The target was an EF-Tu/IF-2/RF-3 family GTPase from Pseudoalteromonas.

Target sequence: KVWEDKIVELAEALDSYIPEPERDIDKPFIMPIEDVFSIQGRGTVVTGRVEAGIINVNDEVEIVGIKETTKTTCTGVEMFRKLLDEGRAGENIGALLRGTKRDEVERGQVLAAPGTITPHTKFEAE

Starting nanobody, numbered sequentially along the chain: DVQLQESGGGLVQAGGSLRLSCAASGSLSGFGTMGWWRQAPGKEREFVARIRLFGVIELADSVKGRFTISIDSAENTLALQMNRLKPEDTAVYYCFARDGGDYWGQGTQVTVSS

Here is the predicted structure of the unmutated complex.
């Protein structure tokens, strides 16, 4: 009986003593790109699971990795066949990108908030 | 993990119609693409129809005007309405979905008699 109370107190102390880690949603937006397709007259869609942060419609984002970093604007977010105002960490979404051609984006690149990912100064095939 | 189950296949005379359904056991929120592919004996699996995000519908040239693809997200079902069927439409039809990885159903046989 007393030891059960001690166990509860320890669990509560562990919760209050251990600092809460930064939540993924509070970090800068990052989404690895898993698929890419184009919509004639509307732009290029990239899909993926949002790993960190939030992307909102009208956000400026960077396409990072493999090629030189480029900037674009997210003009739409969709999940589960619903238009969204935002895509949050943990969600699988599609992001519609303004003015980006299909051949300018590929699987393996990362969509990120500007300035979040800095490519190495020596980006080589080693 | 997502499982896909097709239904609605069968034997039909040329000129007839069939409606295929595909039930998904998981959430559709993770998919960027759902669709139908088919494989006739001795041939490679070929694209038939798909729905992508933002309302994009794509159909193979061989089925345009005859097949219609639709989705009911409330029921987690994907449908393929097949009209004016031809003997060359005979195949096993597979439901397909993609969310970063590819998921396939086990297939349903469609046989069109002349």
């Amino acid at each position: 009986k007393v030891w059960e109370d001690k166990i509860v107190e320890l669990a509560e102390a562990l919760d209050s003593y251990i600092p809460e880690p930064e939540r993924d949603i509070d970090k800068p937006f990052i989404m690895p790109i898993e698929d890419v397709f184009s919509i004639q007259g509307r732009g290029t869609v990239v899909t993926g699971r949002v790993e960190a942060g939030i992307i909102n419609v009208n956000d400026e984002v960077e396409i990072v990795g493999i090629k030189e970093t480029t900037k674009t604007t997210c003009t739409g977010v969709e999940m589960f066949r619903k238009l969204l105002d935002e895509g949050r960490a943990g969600e699988n979404i599609g992001a519609l990108l303004r003015g980006t051609k299909r051949d300018e984006v590929e699987r393996g690149q990362v969509l990120a908030a500007p300035g979040t990912i800095t490519p190495h100064t020596k980006f080589e095939a080693e | 993990d997502v499982q896909l189950q097709e239904s609605g296949g069968g034997l039909v005379q040329a000129g007839g119609s069939l409606r295929l359904s595909c039930a998904a056991s998981g959430s559709l929120s993770g998919f960027g693409t759902m669709g139908w592919w088919r494989q006739a004996p001795g041939k490679e699996r070929e694209f038939v129809a798909r729905i992508r995000l933002f309302g994009v519908i794509e159909l193979a040239d061989s089925v345009k005007g005859r097949f219609t693809i639709s989705i009911d997200s409330a029921e987690n079902t994907l449908a393929l309405q097949m009209n004016r069927l031809k003997p060359e439409d005979t195949a096993v039809y597979y439901c397909f979905a993609r969310d970063g990885g590819d998921y396939w159903g086990q297939g349903t046989q469609v046989t069109v008699s002349s």

All structures and binding effects here were computed rather than measured, and they may be mistaken.

The first variant changed T to N at position 33 in CDR1 and G to N at position 100 in CDR3. T33 had grazed target D35, and G100 target E34 and R107. On this prediction, the pair would weaken binding, so the starting design stayed. The variant could not be placed reliably on the target, which such faint original contacts did not explain.

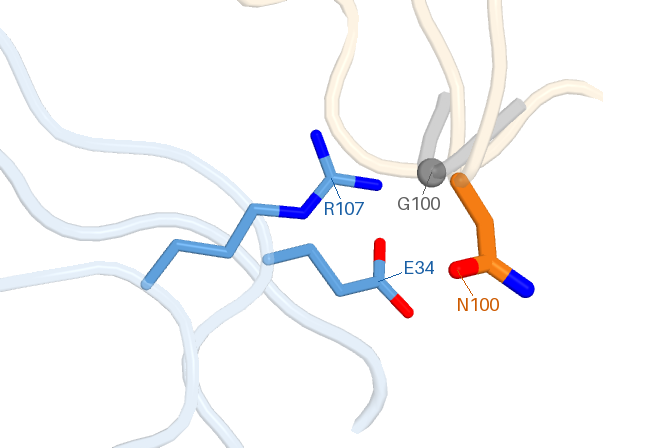
G to N at position 100 near target E34 and R107, with the old side chain gray, the new one orange and target residues blue. In every panel, a dashed line is a polar contact in that particular model; the description keeps to bonds found in a majority of the models.

Next came L to I at position 28, I to V at position 51 and R to L at position 98. L28 and I51 had brushed target F80 and R81, respectively, while R98 formed a salt bridge with target D35. Predicted binding was essentially unchanged, and the mutations were not kept. I28 and V51 made no lasting contact, L98 lay against target E34 and D35, and binder S29 gained a backbone hydrogen bond with target N92. The salt bridge was perhaps dispensable, or these gains offset its loss.

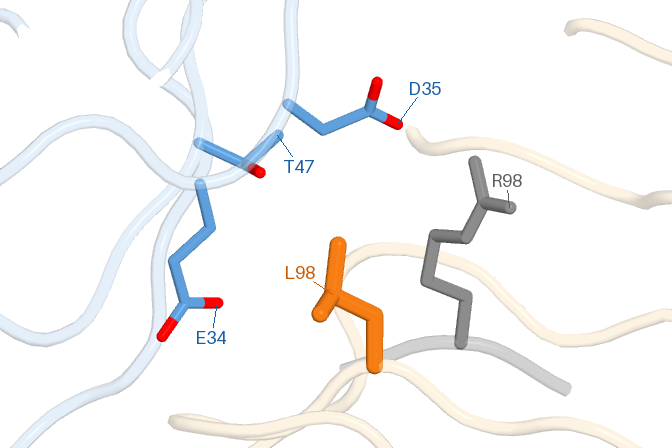
R to L at position 98, with target E34, D35 and T47.

Another variant combined G to Y at position 30, F to H at position 54 and R to Y at position 98. G30 had skimmed target N92, and R98 paired with target D35. F54, in CDR2, sat among target I39, V45, G76, V77, E78, L83, G94 and L96, its backbone hydrogen-bonded to target R42 and E78. Relative to the best design so far, the set seemed to disfavor the modelled complex and was dropped. No dependable pose emerged. A polar imidazole in that largely hydrophobic pocket was a plausible culprit, though it was not tested alone.

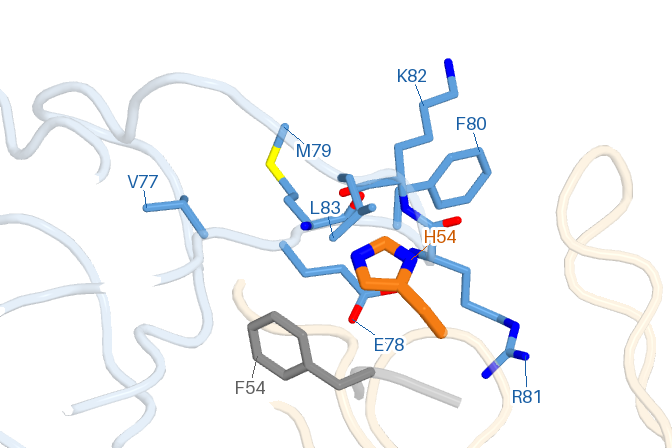
F to H at position 54, overlaid on the earlier pose, with target V77 through L83.

Two CDR1 mutations followed, G to W at position 32 and M to L at position 34, where neither old residue had held a steady contact. Together they were predicted to strengthen binding, giving a new best design so far. W32 spread over target E34, T47, G48 and N92, L34 met target F80, and the backbone of binder G30 hydrogen-bonded to target N92. The broad indole probably covered surface that glycine had left bare, although the leucine may have contributed.

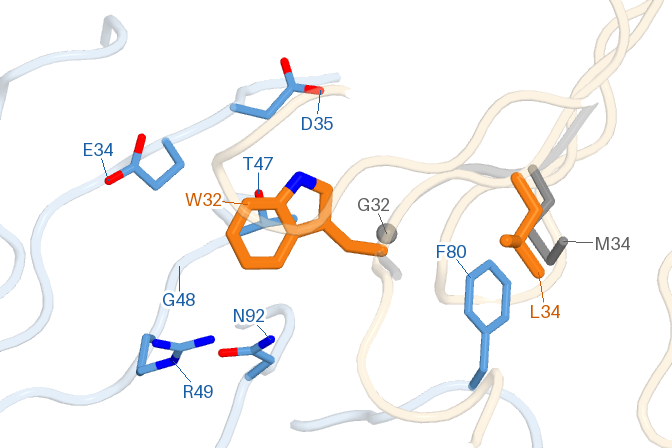
G to W at position 32 and M to L at position 34, with nearby target residues including E34, T47, F80 and N92.

On that background came S to L at position 29, L to P at position 53 and R to H at position 98. S29 had grazed target M79 and F80, L53 had rested on both, and R98 by then had no stable partner. The computed result was a large improvement on the best design so far, and all three were kept.

The pose shifted. L29 lay on target F80 and R81, P53 on target F37, and H98 hydrogen-bonded to target E34. The backbones of binder F31 and W32 bonded to target R81, and W32 also bonded to the target I93 backbone. Binder G30 lost its hydrogen bond, and binder F31 and L34 their packing on target F80. Proline may have stiffened CDR2 while leucine anchored CDR1, but their effects could not be separated.

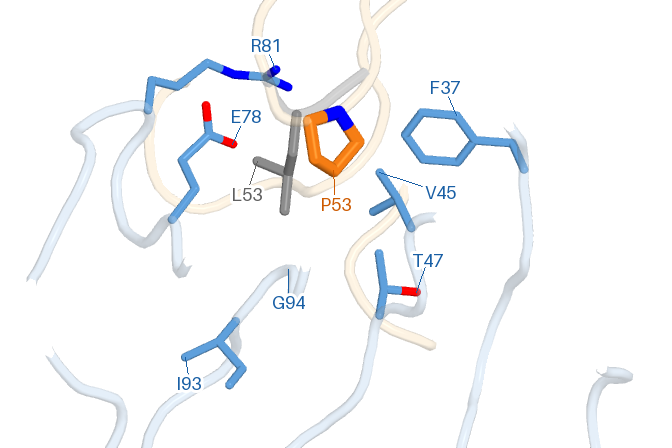
L to P at position 53, with nearby target residues including F37, V45 and R81.

The next variant carried L to F at position 29, T to I at position 33 and V to L at position 56. L29 had contacted target F80 and R81, T33 had brushed target R81, and V56 lay on target F37 and I39. The set seemed strongly to disfavor the predicted complex and was discarded. F29 retained only target R81, I33 grazed target D35, and L56 kept valine's partners. Hydrogen bonds from binder F31 to target R81 and binder H98 to target E34 disappeared, suggesting that the added bulk unseated the loops.

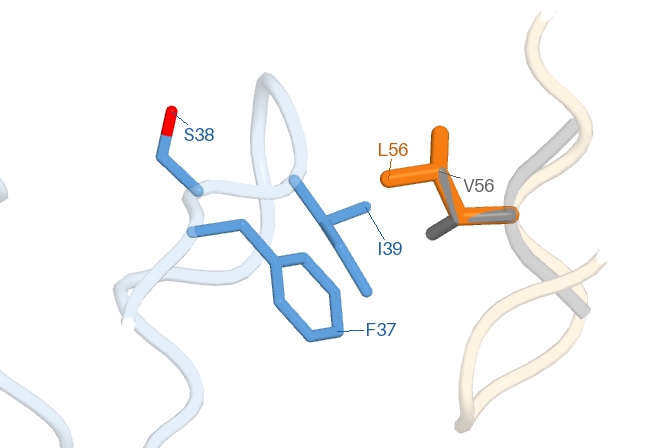
V to L at position 56, with target F37, S38 and I39.

G to F at position 30 was then tried with I to L at position 51 and R to T at position 52. G30 and I51 had lightly touched target F80 and R81, respectively. R52 had a salt bridge to target D35, packing on target F37 and a backbone bond to target R81. On this prediction, binding would be much weaker, so none was kept. F30 settled on target F80 and L51 still grazed target R81, but T52 retained only the backbone bond. Binder W32 also lost its hold on target E34, G48 and the I93 backbone. Threonine may have been too short to replace arginine's packing.

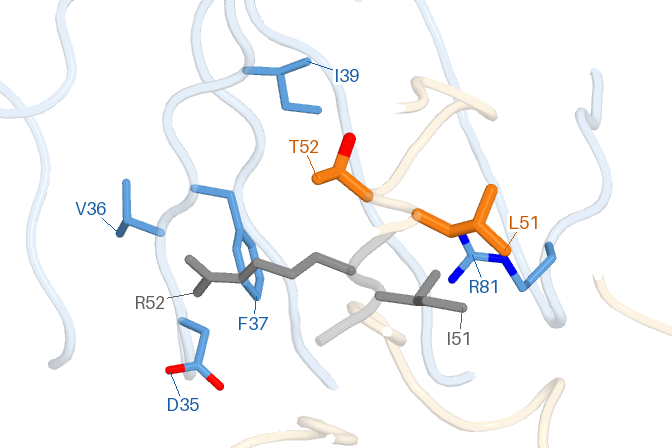
R to T at position 52 and I to L at position 51, with nearby target residues including D35, F37 and R81.

Another variant changed L to M at position 29, F to N at position 31 and W to K at position 32. L29 had rested on target F80 and R81, and the other two had backbone bonds to target R81. W32 also covered target E34, T47, G48, N92 and I93. The prediction fell far below the best design so far, which stood. M29 kept leucine's partners and added a backbone bond with target F80, and N31 engaged target N92 and I93. K32, however, held only its backbone bond, and binder H98 lost its bond to target E34. Most likely, a slender lysine could not replace the indole's flat surface.

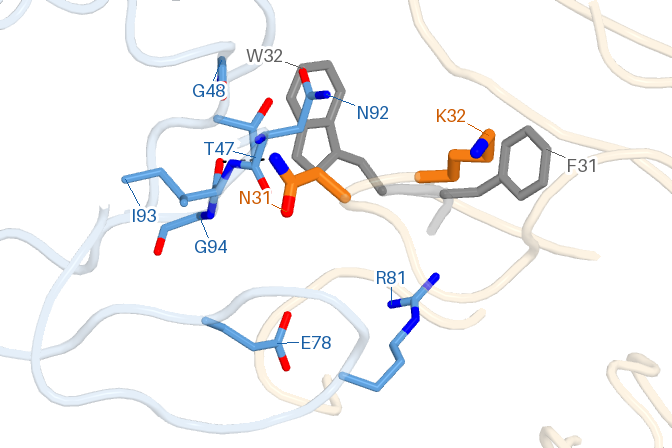
W to K at position 32 and F to N at position 31, with nearby target residues including T47, R81, N92 and I93.

G to Q at position 30 and I to N at position 51 then replaced residues that had skimmed target F80 and R81, respectively. The pair seemed to disfavor the modelled complex and was set aside. Q30 grazed target F80 and N92, and N51 hydrogen-bonded to target R81. That bond apparently did not repay the loss of binder W32's packing on target I93 and binder H98's bond to target E34.

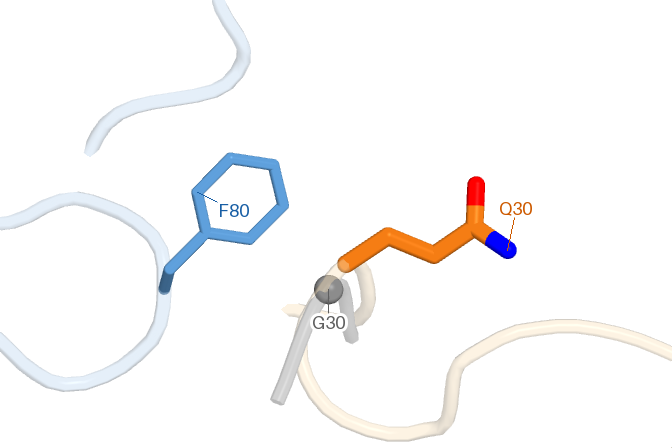
G to Q at position 30, with target F80.

Next, G to L at position 30 accompanied F to Y at position 31. G30 had been in slight contact with target F80, and the F31 backbone bonded to target R81. Binding was predicted to weaken, and neither was retained. L30 leaned on target F80 and Y31 preserved the backbone bond, but binder W32 again left target I93 and binder H98 lost its hydrogen bond. A small displacement of CDR1 may have been responsible.

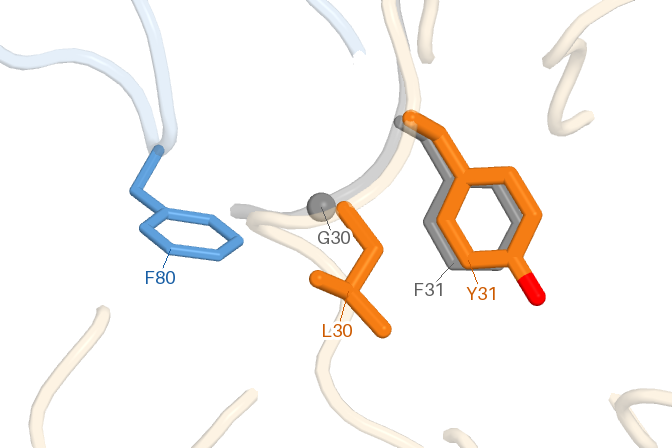
F to Y at position 31 and G to L at position 30, with target F80.

A further variant combined L to W at position 29, F to T at position 31 and G to P at position 100. L29 had lain on target F80 and R81, F31 had bonded to target R81, and G100 had brushed target E34. This was a large computed regression from the best design so far and went no further. W29 found no stable contact, T31 and P100 merely grazed target F80 and N92, respectively, and binder W32 let go of target I93. Tryptophan was probably too large for leucine's seat.

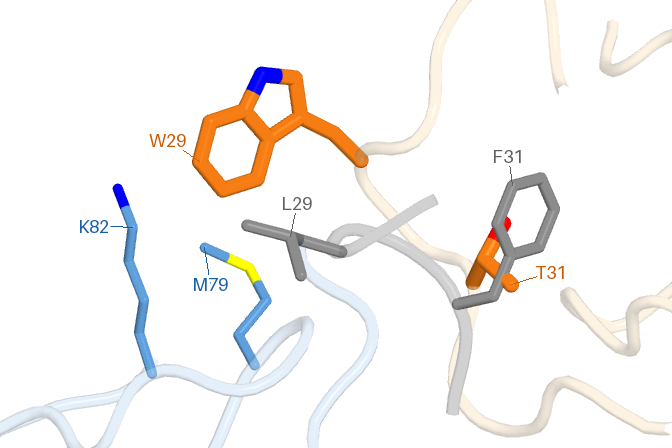
L to W at position 29 and F to T at position 31, with the earlier binder overlaid on the new pose near target M79 and K82.

L to P at position 29 was then paired with G to L at position 30. L29 had contacted target F80 and R81, and G30 had just reached target F80. The modelled complex seemed less favorable, so the pair was dropped. P29 kept both partners and L30 rested on target F80, while binder W32 lost target I93. Restricting the backbone at adjacent positions may have disturbed the loop.

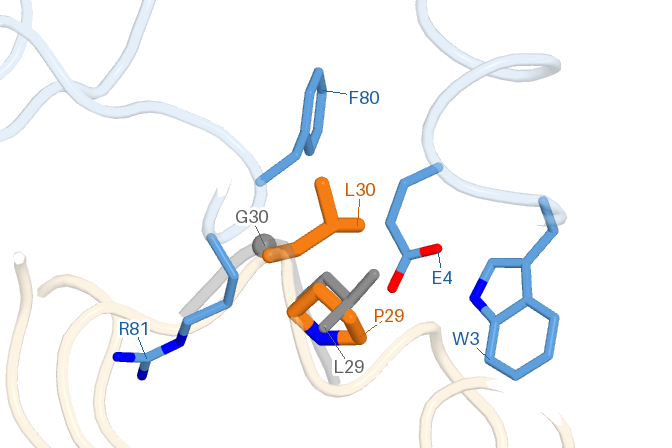
L to P at position 29 and G to L at position 30, with target W3, E4, F80 and R81.

Then came L to Y at position 29 and H to I at position 98. L29 had sat against target F80 and R81, while H98 touched and hydrogen-bonded to target E34. On this prediction, binding would be far weaker, and both were left behind. Y29 kept leucine's partners, but I98 made no steady contact and binder W32 slipped off target I93. Isoleucine could not hydrogen-bond to the carboxylate, and the aromatic ring at position 29 may have added to the cost.

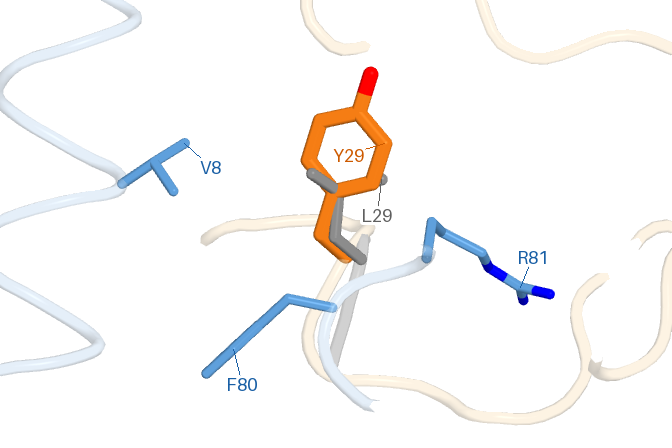
L to Y at position 29, with the earlier binder overlaid on the new pose near target V8, F80 and R81.

The following variant changed G to R at position 30, T to V at position 33 and R to L at position 52. G30 and T33 had grazed target F80 and R81, respectively, while R52 engaged target D35, F37 and R81. Predicted binding improved, and this became the best design so far. R30 lay on target F80, V33 on target F37, and L52 on target I39 with its backbone bond to target R81 intact. Binder I51 gained a similar bond. Binder W32 traded target E34, G48 and the I93 backbone bond for target F37 and G94. Hydrophobic packing around target F37 and I39 plausibly outweighed the lost salt bridge.

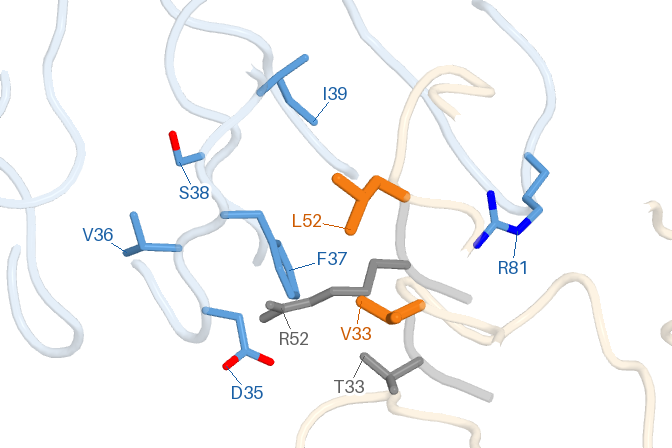
R to L at position 52 and T to V at position 33, with target D35 through I39 and R81.

To this were added G to N at position 55, V to A at position 56, D to F at position 99 and G to R at position 101. G55 had brushed target E78 and R81, V56 lay on target I39, D99 had skimmed target D35, and G101 had no steady partner. The set seemed to favor the predicted complex and was carried forward. N55 grazed target E78, A56 kept target I39, F99 met target N92, and R101 remained free. Binder F54 took over target I39 from binder L52 and gained a backbone bond to target R42. The smaller alanine may have let F54 settle, and removing an aspartate near target D35 may have eased repulsion.

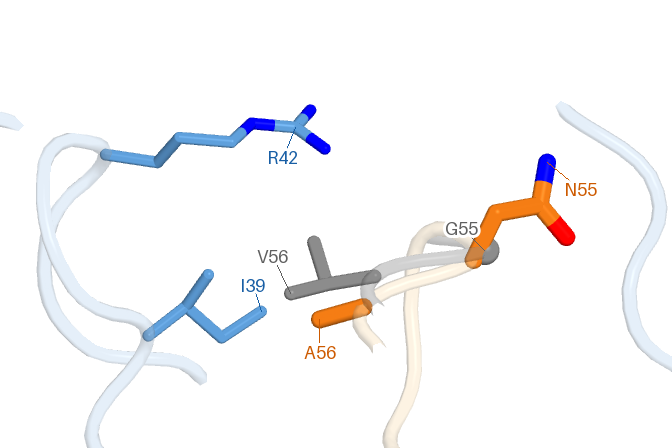
V to A at position 56 and G to N at position 55, with target I39 and R42.

Next were L to F at position 34, P to D at position 53 and F to N at position 54. L34 had grazed target R81, P53 rested on target F37 and V45, and F54 filled its pocket. The prediction was a steep regression from the best design so far, which was retained. The variant had no reliable placement, probably because charged and polar groups would be costly to bury against that hydrophobic surface.

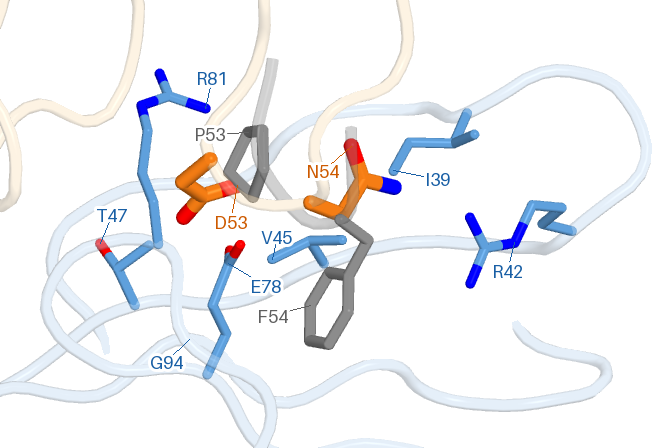
F to N at position 54 and P to D at position 53, overlaid on the earlier pose, with nearby target residues including I39, V45 and E78.

Another variant made F to I at position 31, F to L at position 54 and F to P at position 99. F31 had bonded to target R81 through its backbone, F54 occupied the pocket, and F99 lay on target N92. The set seemed to disfavor the modelled complex and was not adopted. I31 only brushed target R81, and P99 touched target D35. L54 stayed in the pocket but lost target G76, V77, L83, G94 and A95, along with the backbone bond to target R42. Neighboring contacts rearranged, with binder R30 leaving target F80 for a salt bridge to target E34. Leucine apparently suited the pocket's chemistry but underfilled it.

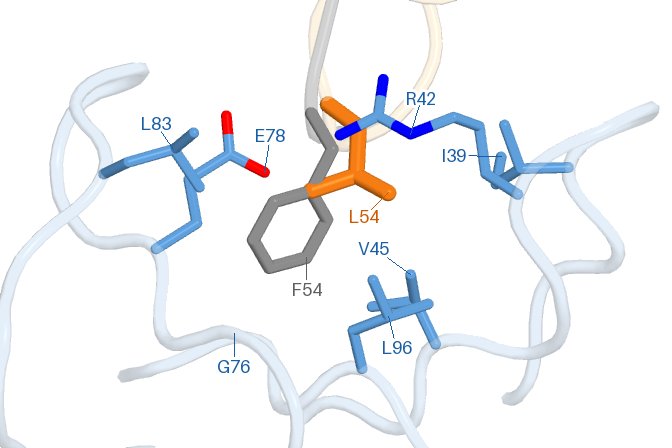
F to L at position 54, with nearby target residues including I39, V45, L83 and L96.

The best design overall was the one that added N55, A56, F99 and R101. It had a confidently modelled interface and was predicted to bind far better than the start.

Final sequence: DVQLQESGGGLVQAGGSLRLSCAASGSLLRFWVLGWWRQAPGKEREFVARILPFNAIELADSVKGRFTISIDSAENTLALQMNRLKPEDTAVYYCFAHFGRDYWGQGTQVTVSS

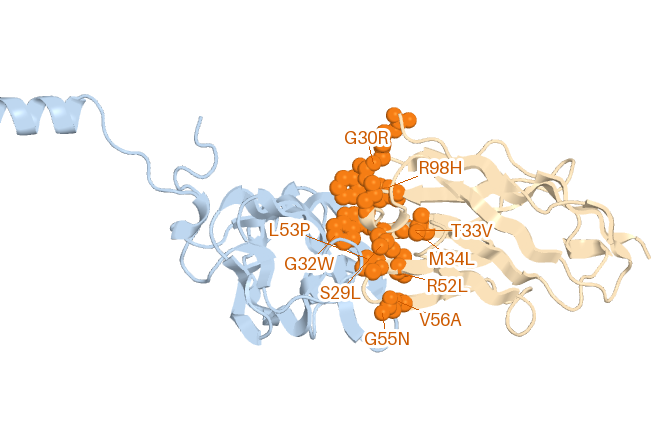
The final complex, with the target pale blue, the binder pale orange and side chains that differ from the start as orange spheres.

The predictions favored a binder with phenylalanine at position 54, filling the target pocket lined by I39, V45, L83 and L96, and tryptophan at position 32, covering target F37, T47 and N92 through G94. Compact nonpolar binder residues, V33, P53 and A56, suited target F37, V45 and I39. Binder L29 and R30 lay over target F80, while the backbone at binder positions 31, 32, 51 and 52 held target R81. In CDR3, they favored a hydrogen-bonding H98 beside the target's acidic pair, finally at D35, and F99 against target N92.

They disfavored polar or smaller residues at binder position 54, aspartate at 53, lysine at 32, aromatics at 29 and replacement of F31, and salt bridges to target D35 did not appear necessary. Because mutations always came in groups, each of these preferences remained an inference.